Client: Which surface of the target does this nanobody cover?

Consultant: It covers a helix and the neighboring strands of a polyhydroxyalkanoic acid system protein from Thermotogae, where charged residues surround a hydrophobic patch. All structures and outcomes here are computed rather than measured, and real binding may differ.

Client: The target sequence is: MKELSVIIEHTLGIEEAIKRLNKKIEELKSEYEGKFALDSTWEDDSLRFRLKAAGMKTEGSVKFADSTVTLSGKLPLTLAAFRGRIESTLRAELLKVLCDCD

The starting nanobody, our first template, is: AVQLQASGGGFVQPGGSLRLSCAASGFRFFFYGMGWFRQAPGKEREFVSAIDGISGTPYYADSVKGRFTISRDNSKNTVYLQMNSLRAEDTATYYCAATNSMDVGPERFDYWGQGTQVTVSS

The two are predicted to dock like this:
């Protein structure tokens, strides 16, 4: 398993960051219904998750704080060569979600 | 420590209404799914209704759809169950429950309150 970590700074505060990420997750579940399975539980201000998609399983956590969101996870070895691309894509998408642009 | 305090039970005639309340403490209420379960004497506990944390999406057992409404007030850390068109078979002890899972399936509820008695009788 190869580990990855993405940290995003934001100005939203913890509650608003959680609301935005939850909304994005619900949108993805609706858009890709049947394409992935996601099991998530809260532990304090961290959301632990297990994701199954495309025959692969990953797990990790998202830690929410007043000015940061930290996504941590483990990649199966079959995806290890794509770690940099996966991290870049995740960072870009999280920036869109957590941006105080409007 | 997680605490869930259910209230609002009582005696009512068939066709009547009751509103149950459950006050919660000891966790960040906003994140947690909340639910109502009931148990009649001699029966297993059964799912009645649940409401997602964050999104507030409600869910109902088929036996109560259209008659019961679940809601939550995050400013008061309280979940409610409005029970209308009550029937004798709704007689049970009603339990408030909570889950830290984003999936509010009935098997996911790990925190339980004391029950409140609802009796529907002519």
């Amino acid at each position: 398993m190869k580990e990855l970590s993405v940290i995003i700074e934001h100005t939203l505060g913890i509650e608003e960051a959680i609301k935005r990420l939850n909304k994005k997750i619900e949108e993805l579940k609706s858009e890709y219904e049947g394409k992935f399975a996601l099991d998530s539980t809260w532990e304090d201000d961290s959301l632990r998750f297990r994701l199954k998609a495309a025959g692969m399983k990953t797990e990790g956590s998202v830690k929410f704080a007043d000015s940061t969101v930290t996504l941590s996870g483990k990649l199966p070895l079959t995806l290890a060569a794509f770690r940099g691309r996966i991290e870049s894509t995740l960072r870009a998408e999280l920036l869109k979600v957590l941006c105080d642009c409007d | 420590a997680v605490q869930l305090q259910a209230s609002g039970g009582g005696f009512v005639q068939p066709g009547g209404s009751l509103r149950l309340s459950c006050a919660a403490s000891g966790f960040r209420f906003f994140f947690y799914g909340m639910g109502w379960f009931r148990q009649a004497p001699g029966k297993e506990r059964e799912f009645v209704s649940a409401i997602d944390g964050i999104s507030g999406t409600p869910y109902y057992a088929d036996s109560v759809k259209g008659r019961f409404t679940i809601s939550r007030d995050n400013s008061k850390n309280t979940v409610y169950l409005q029970m209308n068109s009550l029937r004798a078979e709704d007689t049970a002890t009603y339990y408030c429950a909570a889950t830290n899972s984003m999936d509010v399936g009935p098997e996911r509820f790990d925190y339980w309150g004391q029950g409140t008695q609802v009796t529907v009788s002519s």

Numbering runs sequentially along each chain, with no antibody scheme. What happens if the nanobody takes Ser55 to Phe in CDR2 and Ser101 to Gly in CDR3?

Consultant: That mutant scores below the template. Ser55 only grazes target Asn22 and Glu26, and Ser101 the target strand from Asp39 to Thr41. The mutant has no reliable placement, and those faint contacts don't explain why.

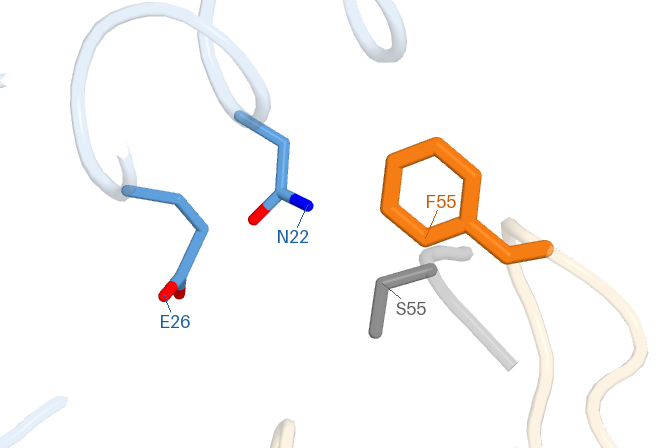
Ser55 to Phe, with the old side chain gray, the new one orange, and target Asn22 and Glu26 blue. Each close-up shows one of several predicted models, with close polar atoms joined by dashes; a bond that most other predictions lack is treated as absent in the text.

Client: What about Phe31 to Leu in CDR1?

Consultant: The modelled interaction gets much stronger, making this the template. Both side chains sit against target Ile18 and Trp42, while binder Phe30 loses contact with target Lys19. Perhaps the smaller, flexible leucine fits this hydrophobic patch better, though the contacts alone don't show it.

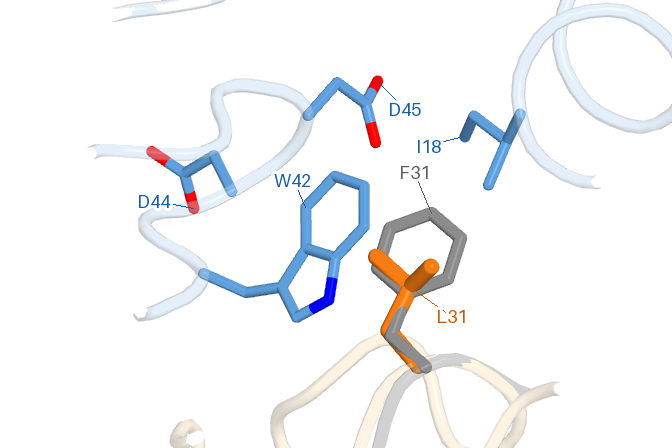
Phe31 to Leu, with target Ile18, Trp42, Asp44 and Asp45.

Client: And Leu31 to Val with Arg108 to Gly in CDR3?

Consultant: Together they are predicted to be very harmful. No dependable pose emerges. Glycine cannot keep the arginine's salt bridge to target Asp39, and valine may be too short to span target Ile18 and Trp42.

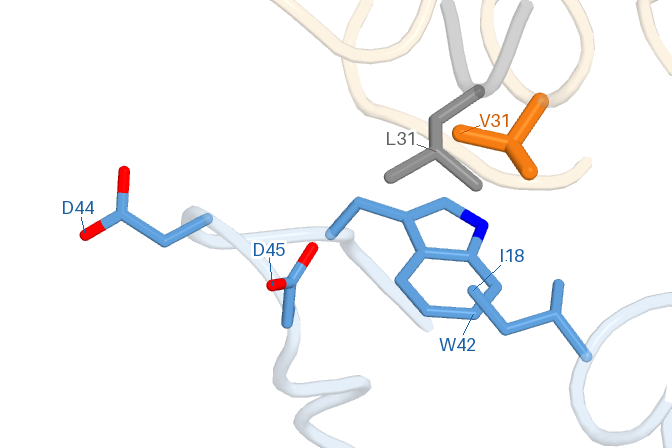
Leu31 to Val, beside target Ile18, Trp42, Asp44 and Asp45.

Client: How do Phe30 to Leu in CDR1 and Met102 to Glu in CDR3 fare?

Consultant: They score far below the template. There, Phe30 rests on target Glu15 and Ile18, and Met102 on target Ser40 and Leu47. The mutant's position is uncertain, but a smaller side chain on the helix and a charge beside that leucine could both be costly.

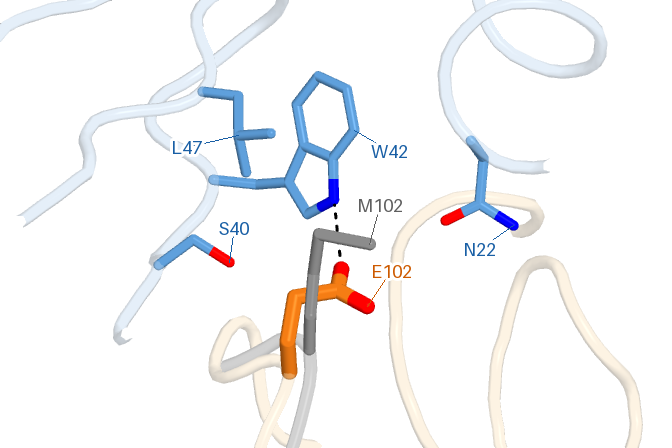
Met102 to Glu, with target Asn22, Ser40, Trp42 and Leu47.

Client: Suppose we take Tyr32 to Arg in CDR1 and Ser101 to Lys?

Consultant: The modelled interaction gets much weaker. Tyr32 only brushes target Trp42, and Ser101 skims the same strand. Long, charged replacements may be hard to accommodate, but without a trustworthy pose that is a guess.

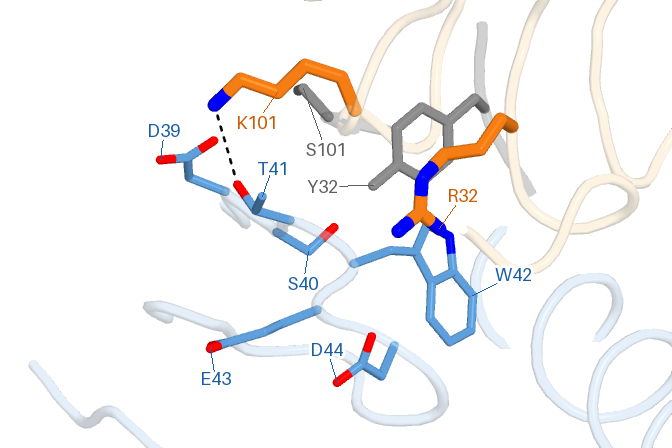
Ser101 to Lys and Tyr32 to Arg, along target Asp39 through Asp44.

Client: What of Leu31 to Arg with Ile54 to Ser in CDR2?

Consultant: That pair is computed to be highly unfavorable. Both original residues contact target Ile18 and Trp42, with the isoleucine also reaching target Lys19 and Asn22. The mutant cannot be placed reliably, plausibly because charged and small polar groups cover a greasy patch poorly.

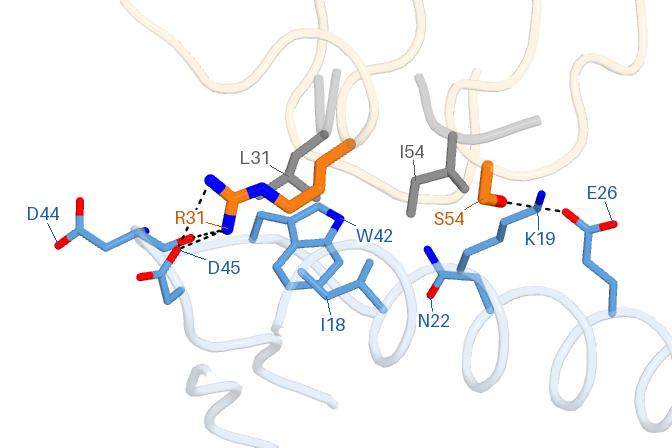
Leu31 to Arg and Ile54 to Ser, around target Ile18, Lys19, Asn22 and Trp42.

Client: And Phe30 to Arg with Met102 to Tyr?

Consultant: This mutant scores far below the template. Tyr102 keeps methionine's contacts, hydrogen bonds to target Asn22 and adds packing against target Ile25 and Trp42. Binder Asp103 pairs with target Lys29 but nears the like-charged target Glu26. Arg30, meanwhile, hardly reaches target Glu15 and Ile18. Losing that aromatic packing may outweigh the gains, though neither swap is isolated.

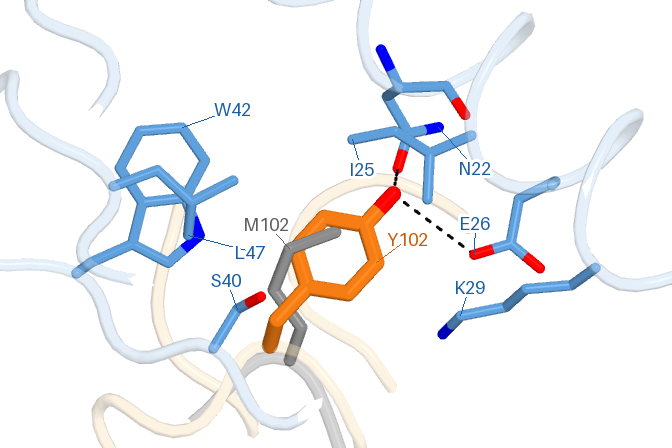
Met102 to Tyr, among target Asn22, Ile25, Ser40, Trp42 and Leu47.

Client: What does Arg28 to Thr in CDR1 do?

Consultant: It is predicted to be harmful. Arginine forms a salt bridge with Asp45 in a target loop, which the short, neutral threonine scarcely meets. That suggests reach and positive charge matter here.

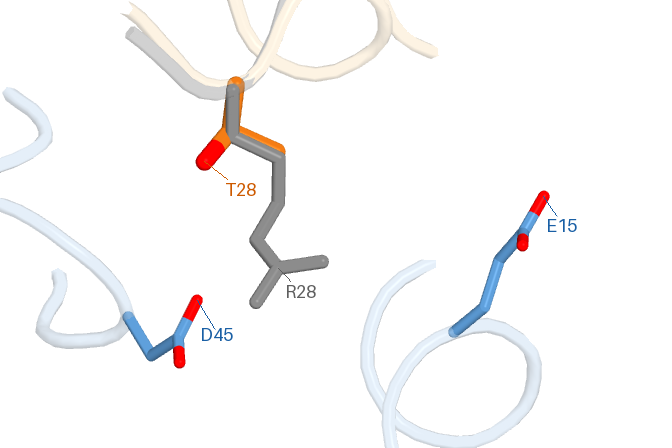
Arg28 to Thr, with target Glu15 and Asp45.

Client: And Met102 to Glu by itself?

Consultant: The modelled interaction gets weaker. Glutamate keeps the backbone hydrogen bond to target Ser40 and adds a hydrogen bond to target Trp42, but loses the packing against target Leu47. The new bond probably cannot repay that loss and the cost of taking a charge out of water.

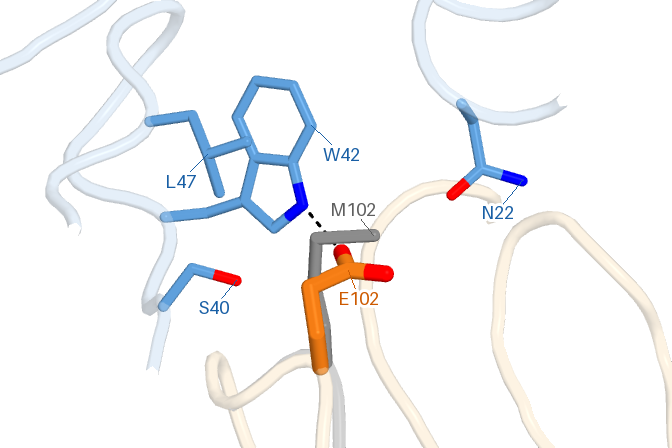
Met102 to Glu, near target Asn22, Ser40, Trp42 and Leu47.

Client: How about Phe30 to Trp and Tyr32 to Trp?

Consultant: They are computed to be favorable, and both join the template. Trp30 holds target Glu15 and Ile18 and extends to target Lys19, whereas Trp32, like the tyrosine, only grazes target Trp42. Binder Arg28 gains contact with target Asp44, and binder Asn100 with target Thr41, although binder Asp52 now lies near the like-charged target Glu26. Wider coverage of the helix may explain the gain, but either swap could contribute.

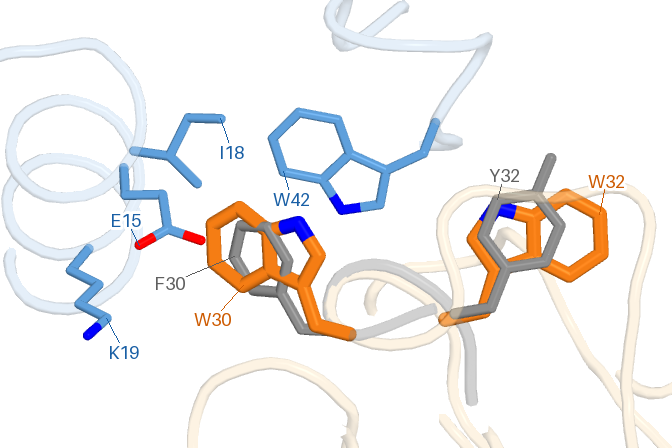
Phe30 to Trp and Tyr32 to Trp, with target Glu15, Ile18, Lys19 and Trp42.

Client: What follows from Trp32 to Tyr with Arg108 to Glu?

Consultant: The mutant scores far below the new template. Position 32 stays marginal, while the salt bridge to target Asp39 gives way to two neighboring negative charges, a likely source of repulsion. Binder Met102 gains target Asn22, but binder Arg28 and Asn100 lose packing against target Asp44 and Trp42, respectively.

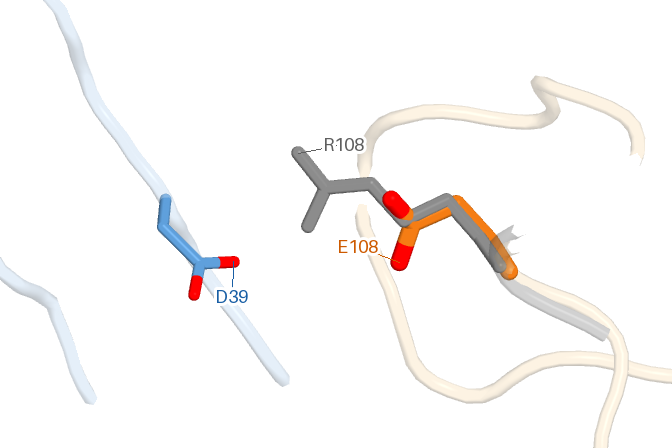
Arg108 to Glu, beside target Asp39.

Client: And Arg28 to Lys with Asp52 to Lys in CDR2?

Consultant: The modelled interaction gets stronger, so this becomes the template. Lys28 forms salt bridges with target Asp44 and Asp45, where arginine bridges only the latter. Lys52 replaces a like-charge encounter with a salt bridge to target Glu26. Both seem to complement acidic spots, though their separate shares are unknown.

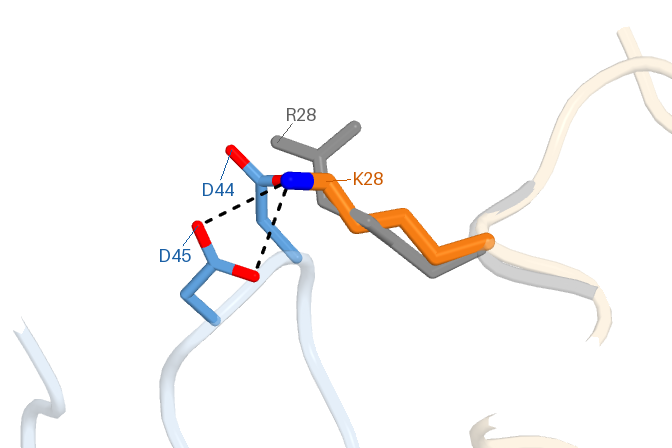
Arg28 to Lys, with target Asp44 and Asp45.

Client: What about Ser55 to Thr with Met102 to Lys?

Consultant: The pair is predicted to be harmless but no real help, so the template stays. Position 55 still just brushes target Asn22. Lys102 keeps the backbone bond and the contact with target Leu47, trading packing on target Ile25 and Ser40 for a hydrogen bond to target Asn22 and a salt bridge to target Glu26. These changes may roughly cancel.

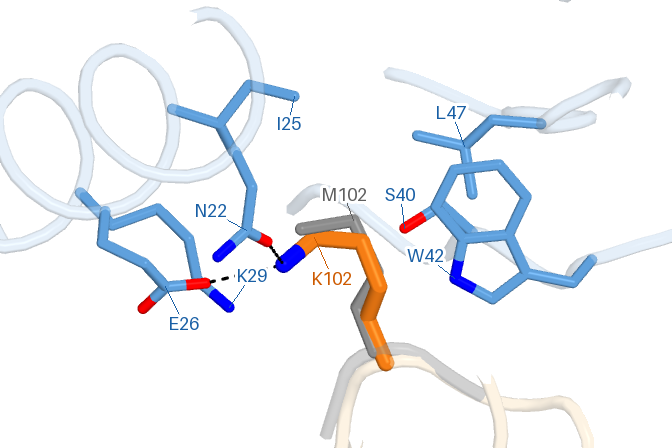
Met102 to Lys, among target Asn22, Ile25, Glu26, Ser40 and Leu47.

Client: How does Leu31 to Val do alongside Ser101 to Leu?

Consultant: The combination is computed to be strongly unfavorable. Valine keeps target Trp42 but loses target Ile18, while Leu101 settles against target Thr41. Binder Lys28 loses its bridge to target Asp44 and its packing on target Asp45, and binder Asn100 no longer packs against target Trp42. Valine may be too short, or the added bulk may shift CDR3.

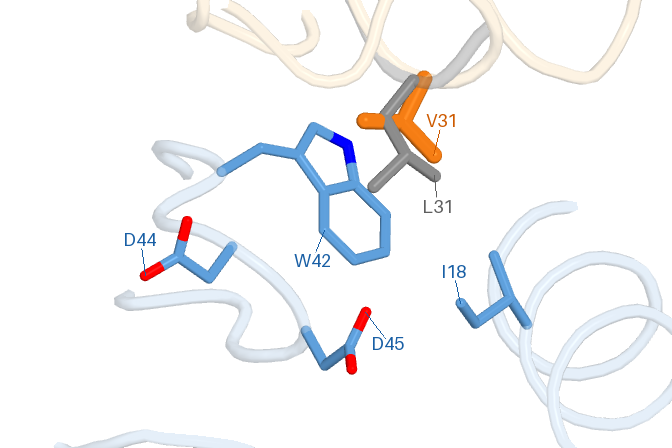
Leu31 to Val, with target Ile18, Trp42, Asp44 and Asp45.

Client: And Lys52 to Glu with Ser101 to Pro?

Consultant: The modelled interaction gets far weaker. There is no convincing pose. Glutamate would face target Glu26 with a like charge instead of a salt bridge. Proline, replacing a serine that lightly meets target Ser40 and Thr41, could distort the backbone pairing on either side.

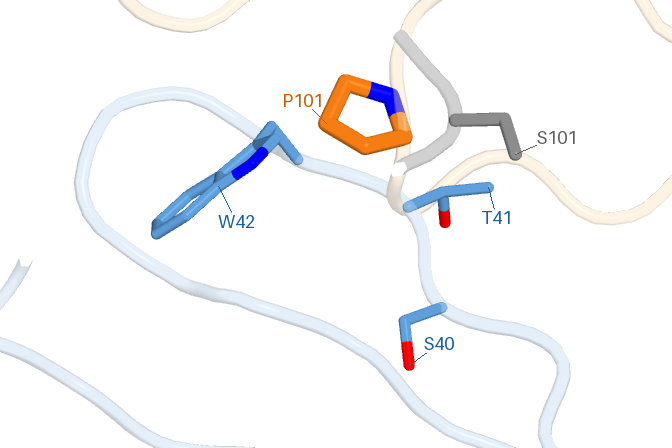
Ser101 to Pro, laid onto the template's pose, with target Ser40, Thr41 and Trp42.

Client: What about Ile54 to Phe with Ser101 to Tyr?

Consultant: That mutant scores below the template. Phenylalanine meets the same target residues as isoleucine: Ile18, Lys19, Asn22 and Trp42. Tyr101 gains packing against target Thr41, but binder Asn100 again loses its packing on target Trp42, hinting that bulk at 101 disturbs its neighbor.

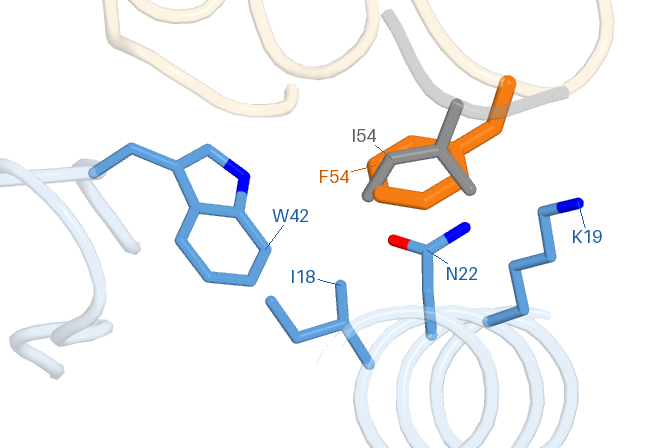
Ile54 to Phe, with target Ile18, Lys19, Asn22 and Trp42.

Client: Which design ranks highest overall?

Consultant: The template carrying Lys28, Trp30, Leu31, Trp32 and Lys52, which scores far above the start and has a confidently predicted interface. Its sequence is: AVQLQASGGGFVQPGGSLRLSCAASGFKFWLWGMGWFRQAPGKEREFVSAIKGISGTPYYADSVKGRFTISRDNSKNTVYLQMNSLRAEDTATYYCAATNSMDVGPERFDYWGQGTQVTVSS

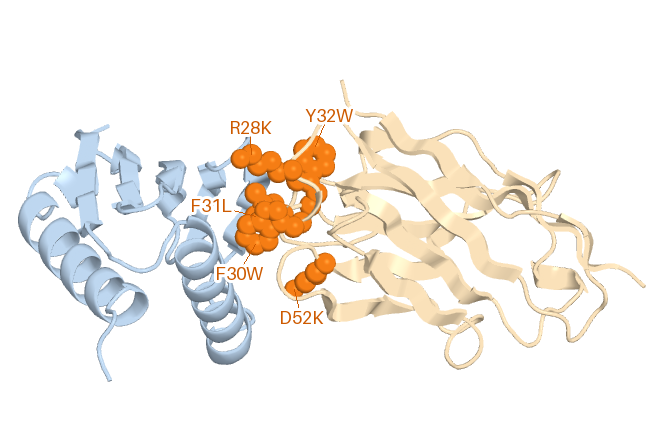
The whole final complex, with the target pale blue, the binder pale orange and side chains that differ from the start as orange spheres.

Client: So what does this target want from a binder?

Consultant: The predictions favor a hydrophobic center over target Ile18 and Trp42, with leucine rather than phenylalanine at binder position 31, isoleucine at 54 and a large aromatic at 30. In CDR3, Asn100 and Met102 pair their backbones with target Trp42 and Ser40, and position 102 suits a long side chain that reaches target Leu47.

Around that center, they favor complementary charges: binder Lys28 for target Asp44 and Asp45, binder Lys52 for target Glu26, binder Asp103 for target Lys29, and binder Arg108 for target Asp39.

They argue against threonine at binder position 28 and glutamate at 102. With less certainty, since the evidence comes from paired swaps, they also disfavor acids at 52 or 108, shorter or polar replacements for Leu31 and Ile54, and exchanging the small Ser101.